Editing a nanobody against a Persicobacter DUF3859 protein

The starting design is a nanobody modelled against the strands and neighbouring loops of a DUF3859 domain-containing protein from Persicobacter.

Target sequence: MARKKKTAEVQMINYGEYEKWDREQLSLPDFKKLTDRVPAELDREFGYVLKISKGKGKRITFRIEHPGVKDEAGRVRPPFTGEVPINKNEYLFYLGDSVFGPTIEDKIGPWRMVTYIDGEQVADKTIYVDPV

Starting nanobody: EVKLVESGGGLVQPGGSLRLSCAASGSIFIFFYMGWYRQTPGKQRDLVADIESSGRTSYGDSVKGRFTISRDNTKNTVYLQMNSLKPEDTAVYYCYGKFFSSDFYWGQGTQVTVSS

This is the structural model for those sequences.
Amino acid sequence: MARKKKTAEVQMINYGEYEKWDREQLSLPDFKKLTDRVPAELDREFGYVLKISKGKGKRITFRIEHPGVKDEAGRVRPPFTGEVPINKNEYLFYLGDSVFGPTIEDKIGPWRMVTYIDGEQVADKTIYVDPV
Amino acid sequence: EVKLVESGGGLVQPGGSLRLSCAASGSIFIFFYMGWYRQTPGKQRDLVADIESSGRTSYGDSVKGRFTISRDNTKNTVYLQMNSLKPEDTAVYYCYGKFFSSDFYWGQGTQVTVSS
Repeated sequence: MARKKKTAEVQMINYGEYEKWDREQLSLPDFKKLTDRVPAELDREFGYVLKISKGKGKRITFRIEHPGVKDEAGRVRPPFTGEVPINKNEYLFYLGDSVFGPTIEDKIGPWRMVTYIDGEQVADKTIYVDPV
Repeated sequence: EVKLVESGGGLVQPGGSLRLSCAASGSIFIFFYMGWYRQTPGKQRDLVADIESSGRTSYGDSVKGRFTISRDNTKNTVYLQMNSLKPEDTAVYYCYGKFFSSDFYWGQGTQVTVSS
């Protein structure tokens, strides 16, 4: 017997710059501007939003390859990673970051943002943080 | 089904201490954020404290310096140590968990009452 293949459908709704995200109150930031570049100014929020259909029960994993963000000891951090369960068949997912302190210079450069669903890559977008 | 269960609330005199715990069950995923909100009757929930899976913390202004949040990722559990309690801290304390860019998961709440 052939099993029915279940494949999530992914659409990038927007990408670029977002309003400062109140991540303690909200699941998504408000979209501001379609762009692949943002200036290196404190609190600039950038990333993308995916609409994921037919994905309930699957797992998002993600990686953010930053330009050399350092920890308190001055060491370059590994890529930022995480995982998210998809709990509904129409799911909005924001992946992004911001230009955060205390040092702005280590946020300047390419931010490659990759999203996977059950290990299969579904998005790969680079946003550039430019010196001012 | 993800469930968050609070414990450790109760009645305490001003200047006293309490330790709240909140355990998440029904998920093999570690929440990116865990933390606490509180609510008094007729008001909206206010952030008390939260903590990222990395250990980075955030506190509401009225509790900074008196409350300490911590978590144990291996138990998917968050703790709130509340010291120097004041009558103004009287509220229902709600545990929450949140994955990155997800909706909130809420506990049912635990009552903390600070009175003489």

Residues are numbered sequentially along each chain, not by an antibody scheme. The binder's CDR3 lays Phe99 on target Val84 and Pro85, and Phe100 among target Trp21, Phe62, Phe93 and Leu95. In CDR1, Phe29 rests on target Arg59, Glu83 and Pro85, and Tyr33 on target Arg23. Every structure here, and every verdict on whether binding improves, weakens or holds, is computed rather than measured. Each trial edits the incumbent, the best binder so far.

1. What does Phe29Tyr/Arg56Ser do? Prediction: the effect is negative. The pair adds a hydroxyl to the ring lying on target Arg59, Glu83 and Pro85, and removes a CDR2 charge that has no regular partner. The variant cannot be placed reliably, so contacts do not reveal which edit is responsible.

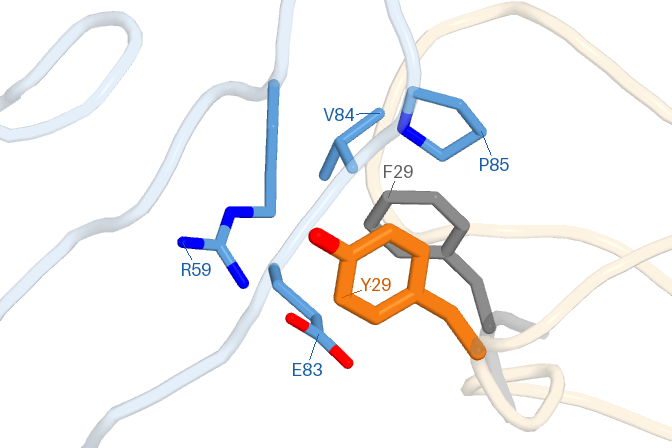
Phe29Tyr, laid onto the earlier pose near target Arg59, Glu83 and Pro85, with the old side chain gray, the new one orange and target residues blue. Only one of the repeated predictions is pictured each time, with dashes for its possible hydrogen bonds; the description keeps to bonds found in a majority of the models.

2. How does Tyr33Leu/Tyr105Gln fare? Prediction: it has a negative effect. Binder Tyr33 leans on target Arg23, while Tyr105 in CDR3 only grazes target Asn87. Aromatic rings pair well with arginine, so losing one may matter, but the new pose is too uncertain to confirm this.

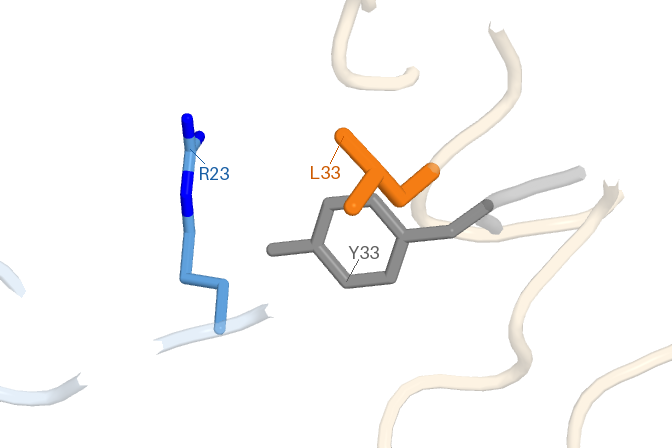
Tyr33Leu beside target Arg23.

3. What follows from Ile30Ser/Ser54Asn? Prediction: the effect is strongly positive, and this becomes the incumbent. Neither old residue holds a lasting contact. In a shifted pose, Ser30 in CDR1 sits on target Gly82 and hydrogen bonds to the backbone of Glu83, partly through its own backbone. Asn54 in CDR2 bonds to target Asp97 and, by its backbone, Arg77, while resting against target Phe80 and Phe100. Binder Phe32 and Tyr33 gain contacts with target Trp21, though binder Ser101 leaves target Tyr94. The new polar anchors probably help, but neither edit can be credited alone.

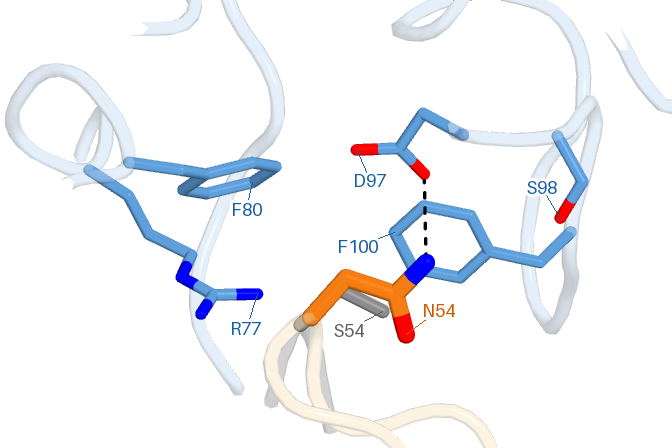
Ser54Asn near target Arg77, Phe80, Asp97 and Phe100, with the old binder laid onto the new pose.

4. What happens with Tyr33Phe/Ser58Gln? Prediction: a large negative effect. Binder Phe33 still meets target Arg23 but lacks the hydroxyl to bond with the backbone of target Trp21. In CDR2, Gln58 loses serine's hydrogen bond to that arginine. Binder Ser30 also lets go of its target strand, suggesting that the disturbance spreads.

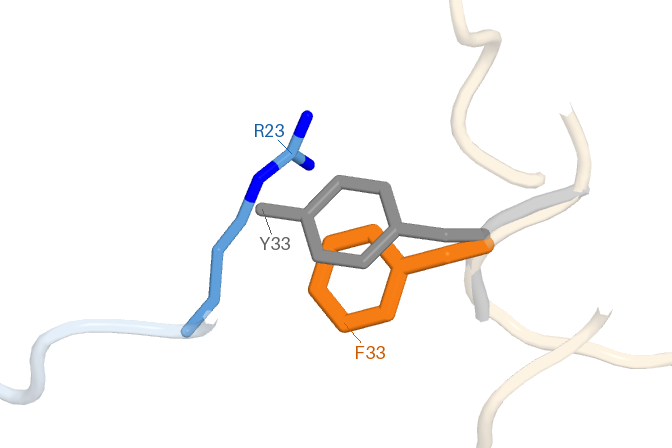
Tyr33Phe beside target Arg23, with the old binder laid onto the new pose.

5. Where does Asp50Gln/Phe104Asp lead? Prediction: the effect is strongly negative. Binder Asp50 forms a salt bridge with target Arg23, and binder Phe104 lies against the same arginine. The variant finds no dependable pose. Removing both the bridging charge and the ring is a plausible cause, and the new CDR3 aspartate apparently does not compensate.

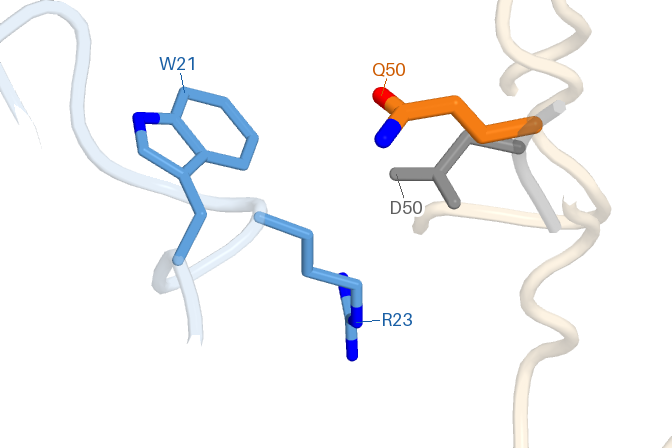
Asp50Gln near target Trp21 and Arg23.

6. What about Tyr33Leu/Ser58Asn? Prediction: negative, by a wide margin. Binder Leu33 cannot keep tyrosine's bond to target Trp21 and hardly reaches Arg23. Binder Asn58 touches that arginine without serine's hydrogen bond. Bonds to target Asp22 and Glu24 also disappear, so a looser hold on this loop seems to outweigh a new bond to target Tyr91.

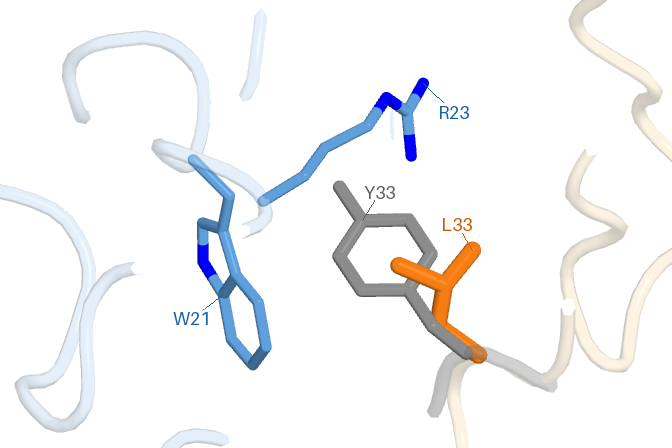
Tyr33Leu near target Trp21 and Arg23.

7. How does Asn54Ser/Tyr96Leu compare? Prediction: its effect is strongly negative. Serine removes the binder amide that reaches target Asp97, whereas binder Tyr96 only brushes target Arg23. That makes position 54 the likelier cause, although no trustworthy pose is available to check.

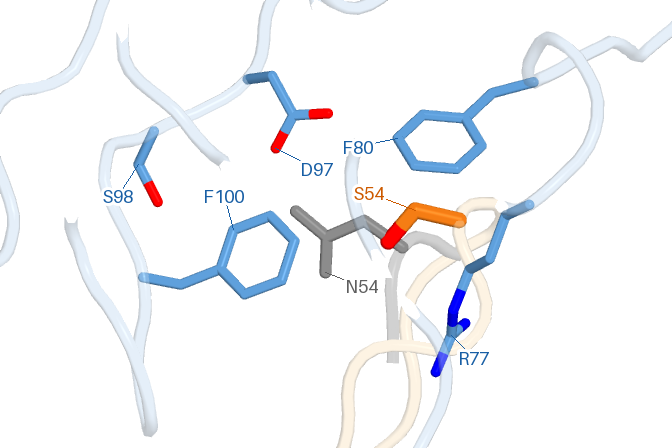
Asn54Ser near target Arg77, Phe80, Asp97 and Phe100.

8. What comes of Ser58Ala/Asp103Ser? Prediction: a large negative effect results. Alanine cannot make serine's hydrogen bond to target Arg23, and Ser103 in CDR3 drops aspartate's bond to target Asn87. Binder Ser102 also loses the backbone of target Leu26. The smaller side chains appear to give up polar contacts for nothing in return.

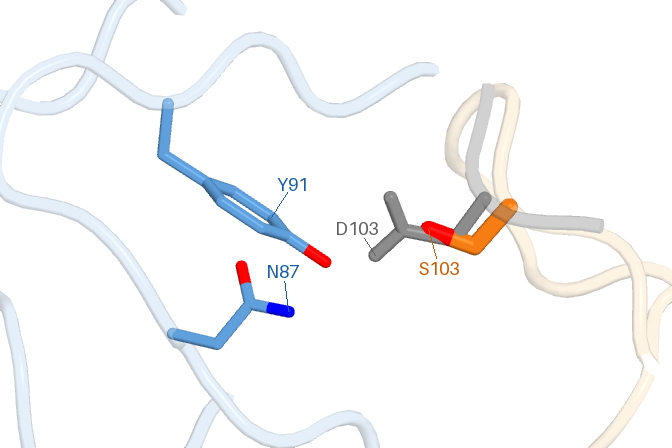
Asp103Ser near target Asn87 and Tyr91.

9. What does Phe29Tyr do alone? Prediction: the effect is positive, and the edit joins the incumbent. Phenylalanine lies against target Arg59 and Pro85, while tyrosine merely skims Glu83, so the contacts do not explain the gain. The same edit fares differently in trial 1, where it has a companion and an earlier pose.

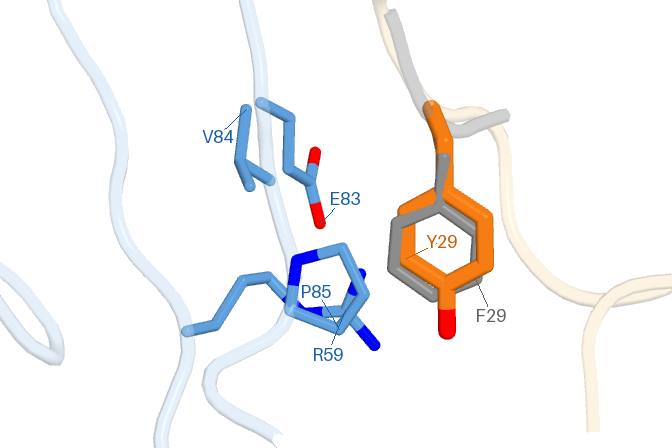
Phe29Tyr near target Arg59, Glu83, Val84 and Pro85.

10. How does the binder take Phe32Ser/Lys98Gln? Prediction: the effect is strongly negative. Binder Phe32 covers target Trp21 and Tyr94, while Lys98 in CDR3 lies along that tryptophan and bonds to the backbone of target Asp22 and Gln25. Serine lacks the ring, and glutamine lacks lysine's reach and charge. Either loss could explain why no convincing pose emerges.

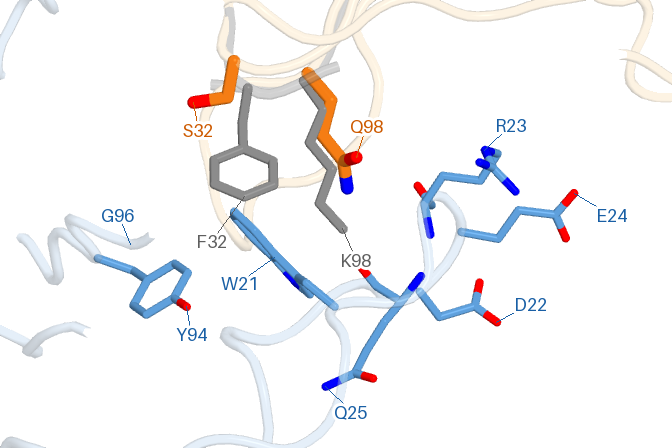
Lys98Gln and Phe32Ser, laid onto the earlier pose near target Trp21, Asp22, Gln25 and Tyr94.

11. And Ile28Gln/Phe32Met? Prediction: this pair has a negative effect. Binder position 28 is marginal before and after, and Met32 keeps contact with target Trp21 and Tyr94. A flexible chain may fit those aromatics less well than a flat ring. Framework Leu47 also parts from target Arg23, which may contribute.

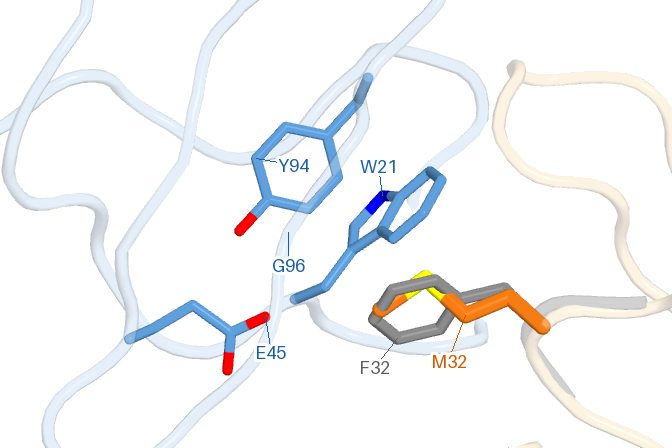
Phe32Met near target Trp21 and Tyr94.

12. What is the result of Phe99Ser/Phe100Tyr in CDR3? Prediction: a positive effect, giving a new incumbent. Binder Ser99 gives up the ring on target Val84 and Pro85. Binder Tyr100 stays against target Phe62, Phe93 and Leu95 and keeps the backbone bond to Tyr94. Elsewhere, binder Ile28 engages target Arg59 and Glu83, and binder Ser102 bonds to target Gln25, although the bond to target Asn87 goes. This resettling may explain the gain, which cannot be assigned to either edit.

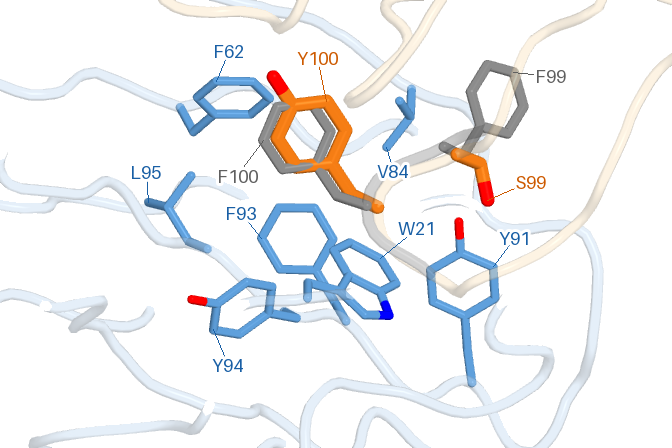
Phe100Tyr and Phe99Ser among target Trp21, Phe62, Val84, Phe93, Tyr94 and Leu95.

13. What does Ile28Tyr bring? Prediction: the effect is neutral, so the incumbent stays. Both binder residues rest on target Glu83 and bond to target Arg59 through their backbone, an interaction that probably depends little on the side chain.

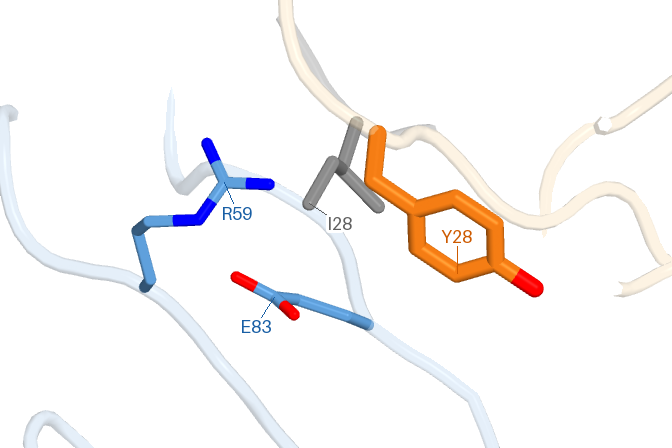
Ile28Tyr beside target Arg59 and Glu83.

14. How does Tyr33His/Ser101Ile turn out? Prediction: strongly negative. Binder His33 keeps target Arg23 but loses the bond to Trp21. Binder Ile101 touches target Tyr91 and Phe93 but cannot make serine's bond to Tyr91. The salt bridge from binder Asp103 to target Lys88 also breaks, along with other CDR3 contacts. Added hydrophobic contact seems a poor exchange here.

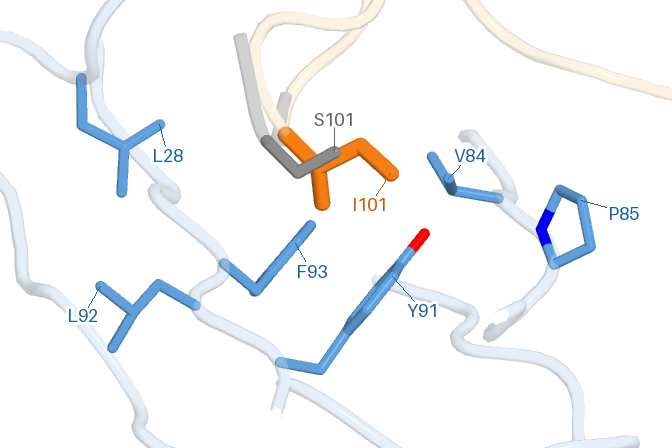
Ser101Ile near target Tyr91 and Phe93.

15. What happens with Tyr33Arg/Asn54Leu? Prediction: the effect is about neutral, and neither edit is kept. Binder Arg33 barely reaches target Trp21 and Arg23. Binder Leu54 loses the bond to target Asp97, but keeps its backbone bond to Arg77 and extends its packing to target His66, Val69 and Trp111. Filling that largely hydrophobic patch may offset a loss at position 33, though neither edit is tested alone.

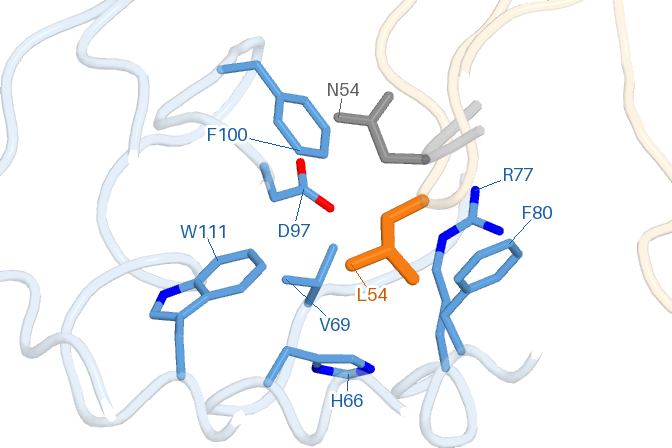
Asn54Leu among target His66, Val69, Phe80, Asp97, Phe100 and Trp111.

16. What does Tyr29Phe do in this setting? Prediction: the effect is neutral, and tyrosine stays. Binder Tyr29 now lies on target Val84 and Pro85, and phenylalanine retains Pro85. The hydroxyl's advantage in trial 9 therefore seems to depend on the surrounding sequence.

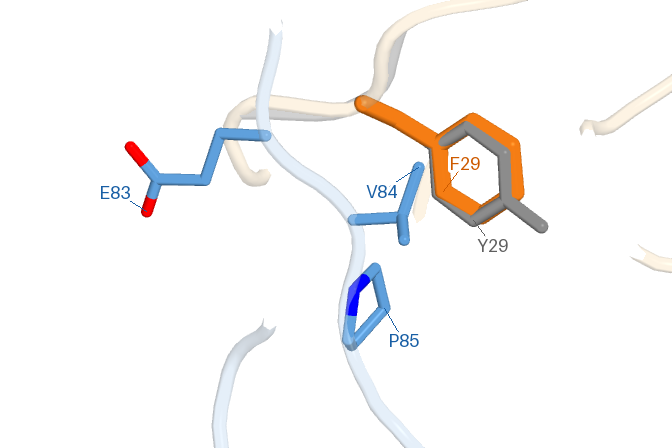
Tyr29Phe near target Glu83, Val84 and Pro85.

The best design comes from trial 12 and carries Phe29Tyr/Ile30Ser/Ser54Asn/Phe99Ser/Phe100Tyr. Relative to the start, the predicted effect is strongly positive, and the modelled interface is a confident one.

Final nanobody: EVKLVESGGGLVQPGGSLRLSCAASGSIYSFFYMGWYRQTPGKQRDLVADIESNGRTSYGDSVKGRFTISRDNTKNTVYLQMNSLKPEDTAVYYCYGKSYSSDFYWGQGTQVTVSS

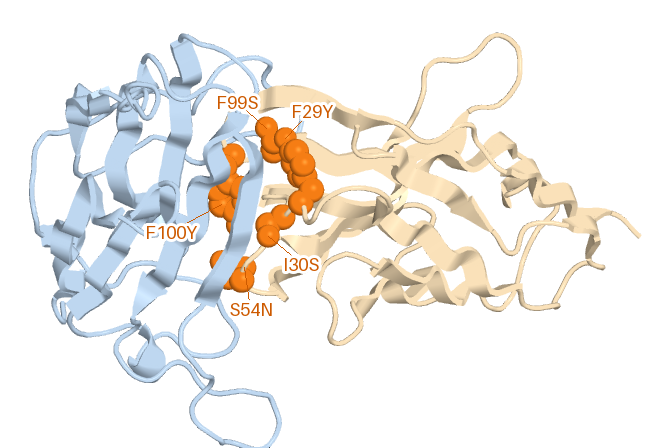
The final complex, with the target pale blue, the binder pale orange and side chains that differ from the start as orange spheres.

Along the target's strands, the predictions favor backbone pairing: a small Ser30 against target Glu83, and an aromatic binder residue 100 bonded to target Tyr94, with its ring among Phe62, Phe93 and Leu95. Either Phe or Tyr at binder position 29 can cover target Pro85. At binder position 54 they favor Asn reaching target Asp97, with Leu a possible alternative.

Around the target loop from Trp21 to Ser27, they favor aromatic Phe32 and Tyr33, acidic Asp50 and small polar Ser58 facing target Arg23, and Lys98 and Ser102 bonding to the target backbone. Binder Ser101 and Asp103 supply polar partners for target Tyr91 and Lys88. Binder position 28 accepts Ile or Tyr, and position 99 need not be aromatic. The edits to avoid, judging mostly from pairs, are those that strip hydrogen bonds, charge or aromatic contact from this network without adding substantial contact elsewhere.